Target, ferrous iron transport protein A: MSGWAPGGALVSTVEVTATTVQRGDVIQLGGRACRVMDLFQLPQGAKRLLFESGELLTIHTRTRLAAVRVQRRR

Starting binder, a nanobody (VHH): QVQLVESGGGMVQPGGSLRLSCAASGFTSNDLASSWVRRAPGKGPEWVSVILGVNDSTSYADSVEGRFTISRDNAKNTLYLQMNSLKPEDTALYYCARHVYSGGRLRRYWGQGTQVTVSS

The two are predicted to dock like this:
């Protein structure tokens, strides 16, 4: 089984940016899995990510992060 | 070399139980997410369950909620799926998938699958 099957997937690997990151995305910070709890829009296109751990990360317009996304249908 | 090996499949009567295992080698168990996916005859892949690396948060497909439990043992680098109250529609090839940062990249690994057949 190579590649992702189309449709219906609960879990995907996505590349996220300030404009595409979502609540619930799981990103590695300091060797640990951390889940995005909330997002705050900042000036000049930046986004501040609040994780469930209490950690904060500010990402800018050219930042790209690899994330795991769990997609819930409807 | 990274390998995922599923086991625990087999033939079982409706109402029975099976526990699937997915043992990993070649990396440390620090998954961002781990999941089970199944492919039933004549159907495309269906995600069954996921467990996240954060707080072991779990989610299940509606069709298995309440009957299946995903878990993991980090010391054994092994992912499990406990399947209870099995039904004929659970018949499928079950795969594990694990999402791990390795070499500075997020990688997704698949096992070869283990067959589950629920039939009287």
């Amino acid at each position: 089984m190579s590649g992702w099957a189309p449709g219906g997937a609960l879990v995907s690997t996505v590349e996220v940016t300030a404009t595409t990151v979502q609540r619930g995305d799981v990103i590695q910070l300091g060797g640990r899995a951390c889940r995005v709890m909330d997002l705050f829009q900042l000036p000049q296109g930046a986004k501040r990510l609040l994780f469930e751990s209490g950690e904060l990360l500010t990402i800018h317009t050219r930042t790209r992060l690899a994330a795991v996304r769990v997609q819930r249908r409807r | 070399q990274v390998q995922l090996v599923e086991s625990g499949g087999g033939m079982v009567q409706p109402g029975g139980s099976l526990r699937l295992s997915c043992a990993a080698s070649g990396f440390t168990s620090n998954d961002l997410a781990s999941s089970w996916v199944r492919r039933a005859p004549g159907k495309g892949p269906e995600w069954v369950s996921v467990i996240l690396g954060v707080n072991d948060s779990t989610s299940y497909a509606d069709s298995v909620e309440g009957r299946f439990t995903i878990s993991r043992d980090n010391a054994k680098n092994t992912l499990y799926l406990q399947m209870n109250s099995l039904k004929p529609e659970d018949t499928a090839l079950y795969y594990c998938a694990r999402h791990v940062y390795s070499g500075g990249r997020l990688r997704r690994y698949w096992g070869q699958g283990t067959q589950v057949t629920v039939s009287s």

The site lies mostly on the target's strands, where Val11, Val26, Ile27, Ala66, Ala67, Val68 and Val70 offer a nonpolar surface alongside polar Thr13, Gln28 and Arg35. Target loops add Trp4, Leu10, Ala33 and Glu52, among others.

Nothing here is measured in a lab: both the structures and the effects of the swaps are computed predictions. Numbering runs sequentially along each chain and follows no antibody scheme. Every swap is made in the binder, on the best design so far, called the reference. The starting nanobody is the first reference.

Leu52 in CDR2 rests on target Val26 and Arg35, and Leu106 in CDR3 on target Thr13, Ala66, Ala67 and Val68. What happens with Leu52→Gly and Leu106→His together?

Result: Predicted affinity falls sharply, and no reliable binding pose emerges. Glycine removes a side chain and histidine brings polarity to a mostly nonpolar patch, so either could be responsible.

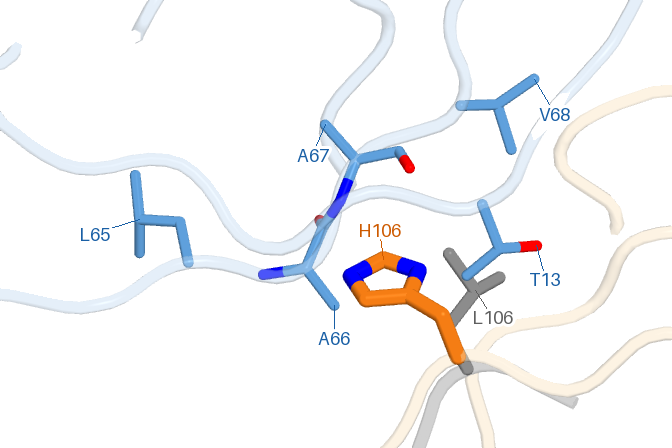
Leu106→His overlaid on the reference pose near target Thr13 and Ala66 to Val68, with the old side chain gray, the new one orange and target residues blue. Dashes in these pictures mark polar contacts in a single prediction; the text goes by what most predictions agree on, which may be fewer bonds.

Val54 in CDR2 lies against target Arg35, and Arg108 in CDR3 against target Trp4. How does a design with Val54→Phe and Arg108→Ile fare?

Result: The pair is expected to hurt, and the binder's placement becomes uncertain. The ring may be awkward to fit, or the contact with target Trp4 may be missed, but this design cannot separate the two.

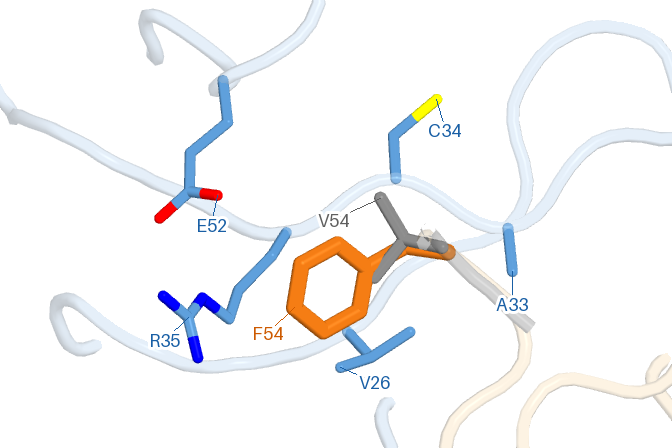
Val54→Phe among target Val26, Ala33, Arg35 and Glu52.

What does Leu52→Ser do by itself, where the leucine covers target Val26 and Arg35?

Result: It causes a large drop in predicted affinity and leaves no dependable pose. Small, polar serine probably cannot cover the valine and the hydrocarbon stretch of the arginine as leucine does.

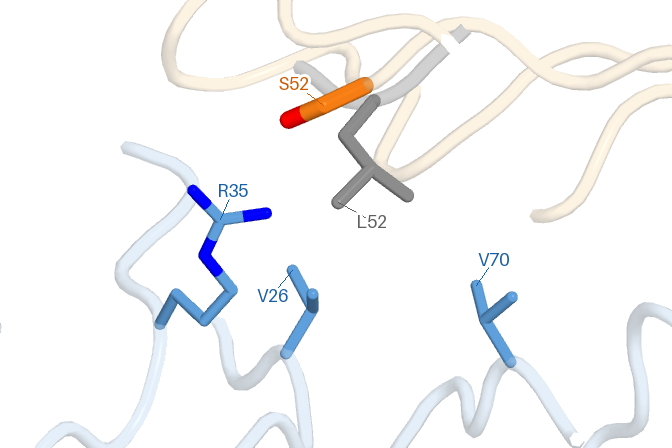
Leu52→Ser overlaid on the reference pose, with target Val26, Arg35 and Val70.

Leu106 sits against target Thr13 and the strand from Ala66 to Val68. What follows from Leu106→Tyr?

Result: This swap is expected to hurt badly, and the complex is no longer modelled with confidence. A long, flat ring with a hydroxyl tip seems ill suited to a spot lined by small side chains.

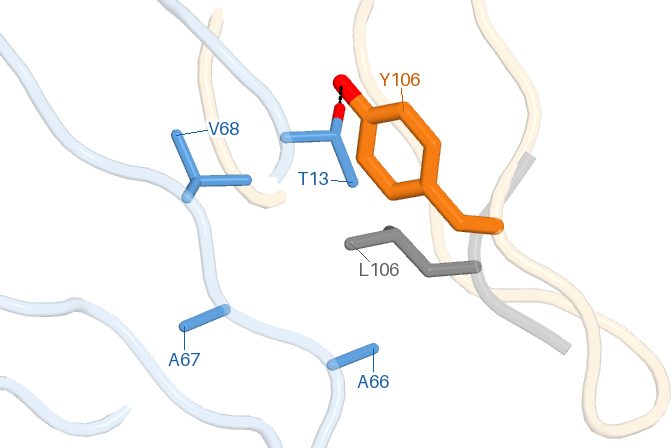
Leu106→Tyr beside target Thr13, Ala66, Ala67 and Val68.

Leu52→Met changes the side chain facing target Val26 and Arg35 while keeping it nonpolar. What is the effect?

Result: Predicted affinity falls steeply, with no trustworthy pose to inspect. Since methionine and serine both do poorly, the position probably needs leucine's branched shape as well as its nonpolar character.

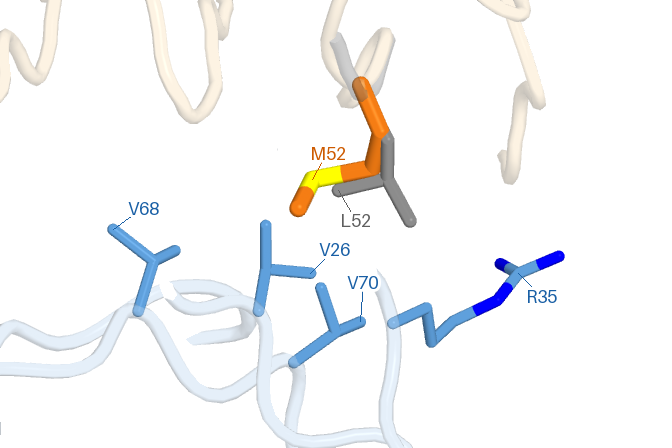
Leu52→Met overlaid on the reference pose, with target Val26, Arg35, Val68 and Val70.

His99 in CDR3 leans on target Val11 and Val68. How does His99→Lys compare?

Result: Modelled binding is much weaker, and the binder finds no settled position. A likely reason is that lysine replaces a compact ring with a flexible, charged chain beside two valines that cannot offset the charge.

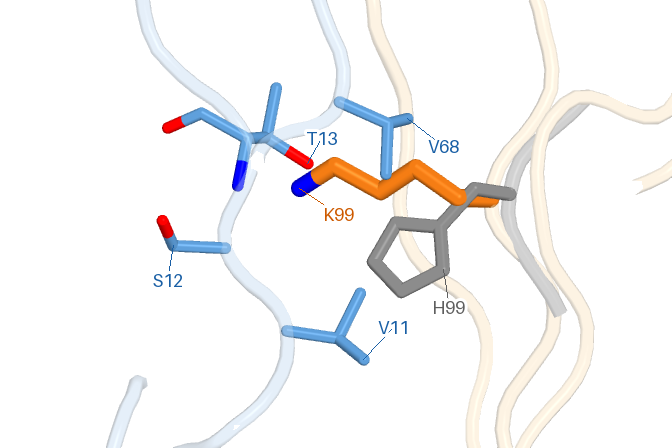
His99→Lys overlaid on the reference pose, near target Val11, Thr13 and Val68.

Asp31 in CDR1 only grazes target Ala33. What comes of Asp31→Ala?

Result: Predicted affinity is about level, and the swap is not kept. Ala31 makes no lasting contact, while binder Val54 picks up one with target Ala33. The aspartate appears to contribute little.

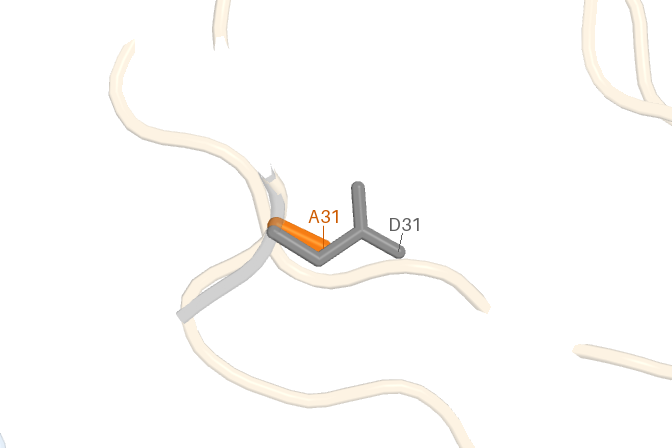
Asp31→Ala, with no target residue close enough to be drawn.

Tyr101 in CDR3 presses against target Gln28 and hydrogen bonds to the backbone of target Ala66. What does Tyr101→Lys do?

Result: A large loss of affinity is predicted, and the pose becomes unreliable. Lysine can donate hydrogen bonds, but it presumably cannot replace the broad, rigid face of the ring.

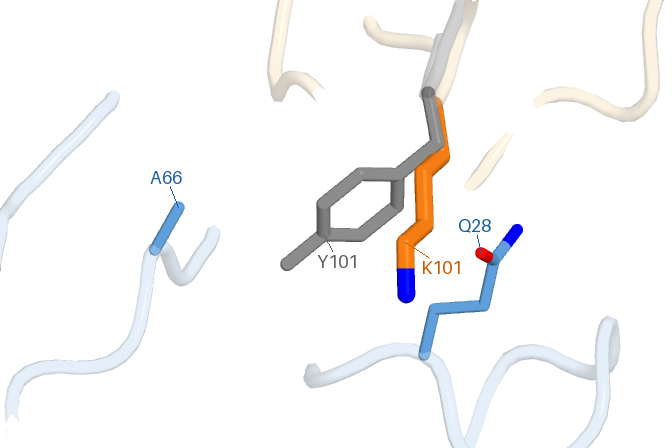
Tyr101→Lys overlaid on the reference pose, with target Gln28 and Ala66.

Val54 meets target Arg35, while Tyr101 meets target Gln28 and Ala66. What if Val54→Ser is combined with Tyr101→Glu?

Result: The combination is expected to hurt greatly and yields no credible pose. Losing the tyrosine ring could explain this, as with lysine, although serine also removes nonpolar surface from CDR2.

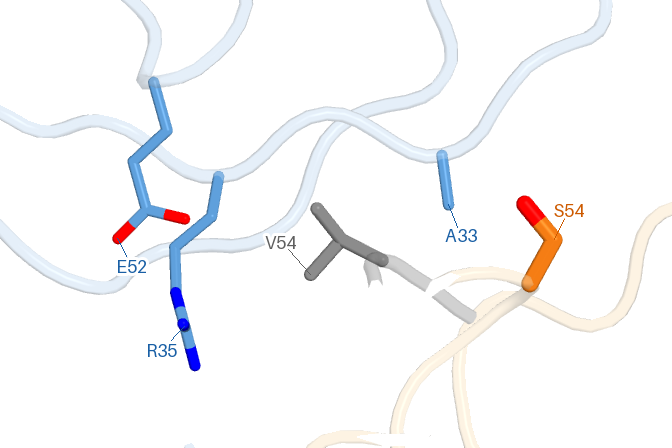
Val54→Ser overlaid on the reference pose, near target Ala33, Arg35 and Glu52.

Val50 in CDR2 touches target Val11, and Tyr101 reaches target Gln28 and Ala66. How do Val50→Ile and Tyr101→His fare together?

Result: Predicted affinity drops far below the reference, and the binding arrangement is unresolved. Histidine keeps a ring but may be too short to stand in for tyrosine. Crowding by the larger isoleucine is also possible.

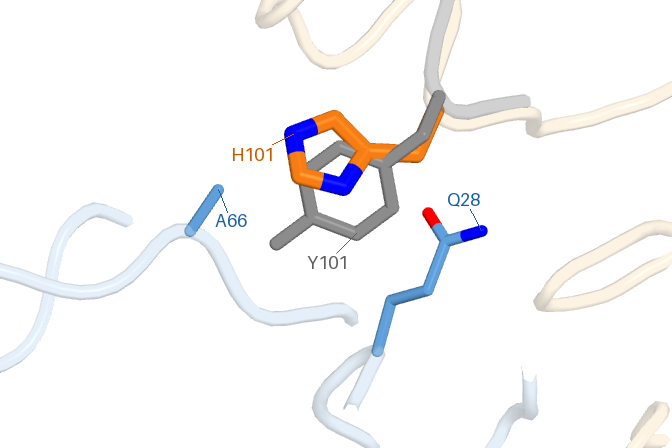
Tyr101→His beside target Gln28 and Ala66.

Leu106→Ile moves the branch point of the side chain lying on target Thr13, Ala66, Ala67 and Val68. What happens?

Result: Predicted affinity rises, and this design becomes the reference. Ile106 touches the same target residues, so the contacts alone do not explain the gain. Branching nearer the backbone may fit the patch more snugly or steady the loop.

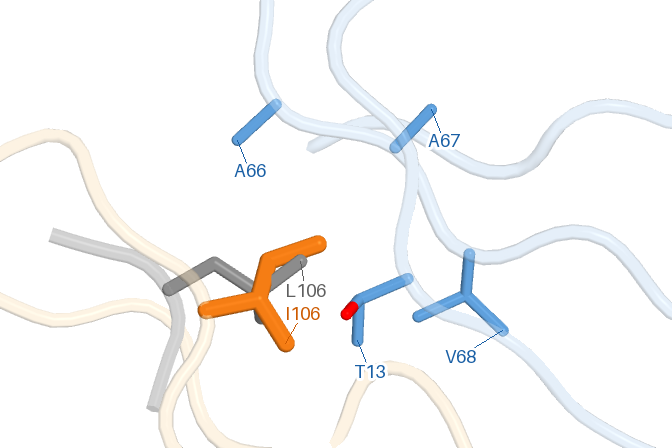
Leu106→Ile against target Thr13, Ala66, Ala67 and Val68.

His99 rests on target Val11 and Val68, while Arg105, also in CDR3, just brushes target Ala66. What is the effect of His99→Thr with Arg105→Trp?

Result: Expected binding weakens greatly, with no convincing pose. Threonine may leave a gap where the histidine ring sits, though the bulky tryptophan could share the blame.

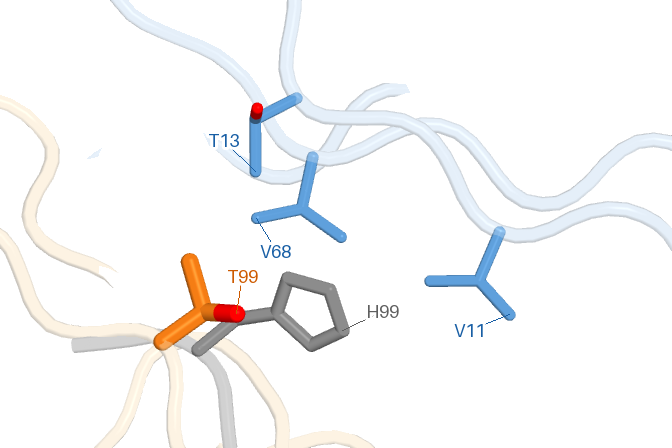
His99→Thr near target Val11, Thr13 and Val68.

Binder Ser35 in CDR1 has no stable target contact, and Ser57 in CDR2 hydrogen bonds to target Arg35. What follows from Ser35→Arg plus Ser57→Phe?

Result: Predicted affinity falls heavily, and the binder cannot be placed with confidence. Both swaps put large side chains where small ones sit, so crowding is plausible. Phenylalanine also lacks the hydroxyl for the hydrogen bond.

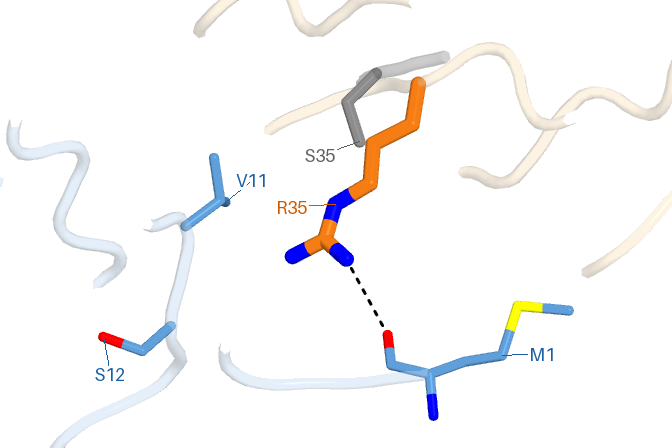
Binder Ser35→Arg near target Met1, Val11 and Ser12.

In CDR2, Gly53 lightly touches target Ala33 and Val54 lies on target Arg35. How does a design with Gly53→Glu and Val54→Tyr compare?

Result: These swaps are expected to hurt, despite new contacts. Glu53 rests on target Ala33, and Tyr54 spreads over target Val26, Ala33, Cys34, Arg35 and Glu52, hydrogen bonding to that arginine. Binder Val50 reaches target Val70, while target Arg72 gains a hydrogen bond to the backbone of binder Tyr60 and a salt bridge with binder Asp62. However, binder Leu52 and Ser57 both lose hold of target Arg35. Displacing the sensitive Leu52 contact may cost more than the additions repay.

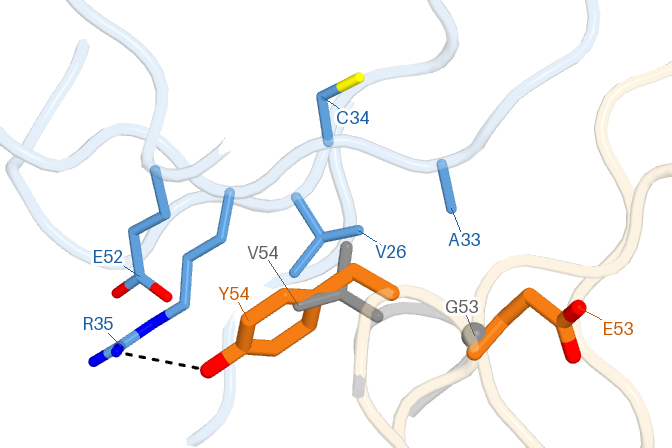
Gly53→Glu and Val54→Tyr with target Val26, Ala33, Cys34, Arg35 and Glu52.

Binder Ala33 in CDR1 skims target Val11 and Val68, and Ile106 covers target Thr13 and Ala66 to Val68. What do Ala33→Tyr and Ile106→Leu do?

Result: Predicted affinity plunges, and no firm pose remains. Restoring leucine undoes the earlier gain, but the larger loss here suggests that tyrosine also hurts, perhaps by crowding the target valines.

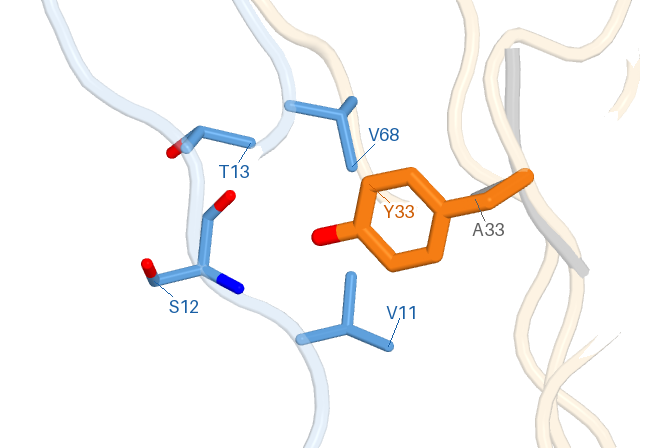
Binder Ala33→Tyr overlaid on the reference pose, near target Val11, Thr13 and Val68.

Asn55 in CDR2 makes faint contact with target Glu52, and Ile106 sits on target Thr13 and Ala66 to Val68. What about Asn55→Glu with Ile106→Leu?

Result: Predicted affinity falls. Leu106 keeps the same partners and Glu55 has no steady one. Binder Leu32 loses target Gln28 and Ala33, and binder Trp47 loses target Gly8. The return to leucine could be enough to explain the decline, though repulsion from target Glu52 may contribute.

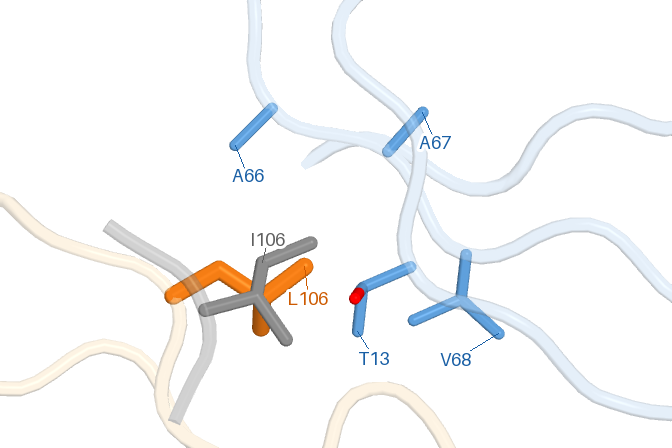
Ile106→Leu against target Thr13, Ala66, Ala67 and Val68.

Arg105 only just reaches target Ala66. What comes of Arg105→Phe?

Result: Expected binding is essentially unchanged, so the reference stays. Phe105 touches target Ala66 just as lightly. Binder Val50 gains target Val70 and the backbone of binder Tyr60 hydrogen bonds to target Arg72, while binder His99 loses target Val11. Position 105 seems peripheral to the interface.

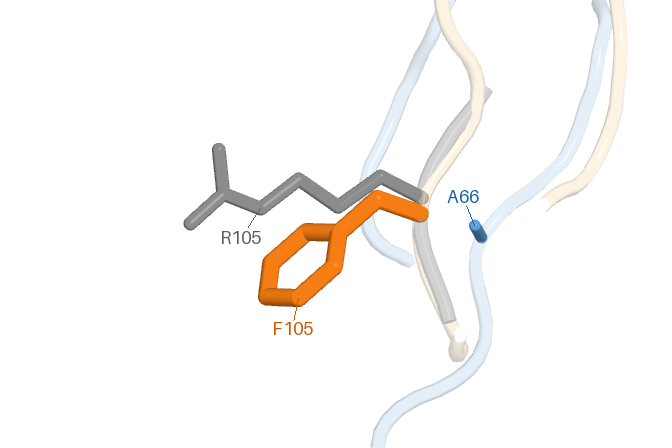
Arg105→Phe beside target Ala66.

In the current reference, Gly53 grazes target Ala33, and Arg108 grazes target Met1 and Val11. How do Gly53→Met and Arg108→Ile fare together?

Result: The pair is expected to help greatly, and this design becomes the reference. Met53 has no lasting target contact, and Ile108 only brushes target Thr13. Elsewhere, binder Asn30 gains a hydrogen bond to target Gln28, and binder Val50 settles against target Leu10 and Val70. Binder Trp47 loses target Gly8, and binder Ser57 loses its hydrogen bond to target Arg35. The benefit may be indirect, through the shape or seating of the loops. Neither swap can take sole credit, and Arg108→Ile also appears in the poorer design with Val54→Phe.

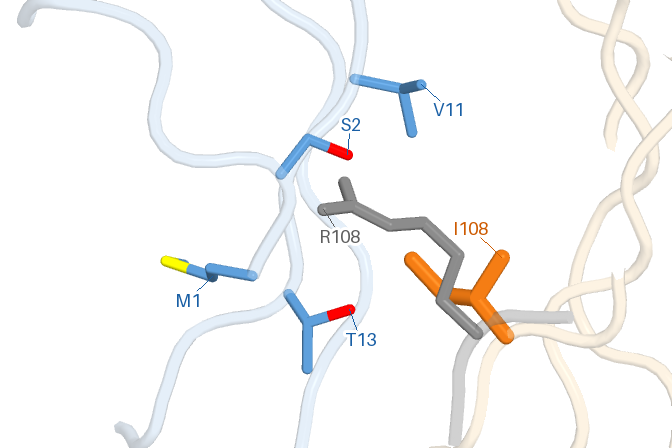
Arg108→Ile near target Met1, Ser2, Val11 and Thr13.

Ser57 now skims target Arg35, and His99 rests on target Val11. What happens with Ser57→Lys and His99→Leu?

Result: Predicted affinity falls a long way, leaving the pose in doubt. Lysine may be repelled by target Arg35, and leucine may not reproduce the fit of histidine's flat ring. Neither swap is kept.

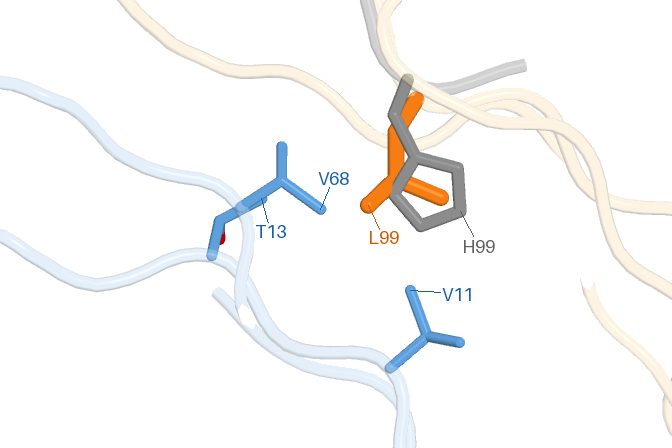
His99→Leu near target Val11, Thr13 and Val68.

The best design overall carries Gly53→Met, Leu106→Ile and Arg108→Ile. Its predicted affinity is far above that of the starting nanobody, and its interface is modelled with moderate confidence.

Final sequence: QVQLVESGGGMVQPGGSLRLSCAASGFTSNDLASSWVRRAPGKGPEWVSVILMVNDSTSYADSVEGRFTISRDNAKNTLYLQMNSLKPEDTALYYCARHVYSGGRIRIYWGQGTQVTVSS

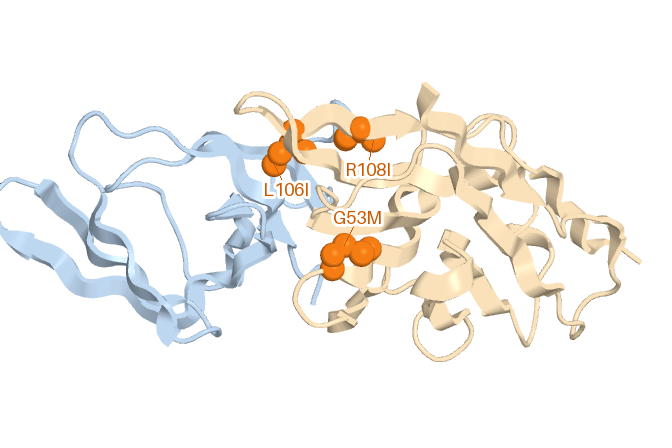
The whole final complex, with the target pale blue, the binder pale orange and the side chains that differ from the start as orange spheres.

Against this target, the predictions favor closely fitted nonpolar side chains over the valine-rich strands. Binder Leu32 covers target Val26, Ile27, Gln28, Ala33 and Val68. Framework Trp47 lies on target Trp4 and Ala9 to Val11, with binder Val50 on target Leu10, Val11 and Val70. Binder Asn30 and Asn55 add hydrogen bonds to target Gln28 and Glu52, respectively.

The clearest preferences in the binder are for leucine at 52, facing target Val26, Arg35 and Val70, and isoleucine at 106, facing target Thr13 and Ala66 to Val68. The predictions also favor keeping His99 on target Val11, Tyr101 on target Gln28 and a compact Val54 by target Arg35, although the evidence at 54 comes only from paired swaps. Met53 and Ile108 are favored as a pair, while the swaps tried alone at 31 and 105 make little difference.

The predictions argue against small or unbranched replacements at binder position 52, tyrosine at 106 and lysine at 99 or 101, and less certainly against added bulk at 33, 35 or 57. A design that gains contacts while disturbing established ones can still be predicted to bind more weakly.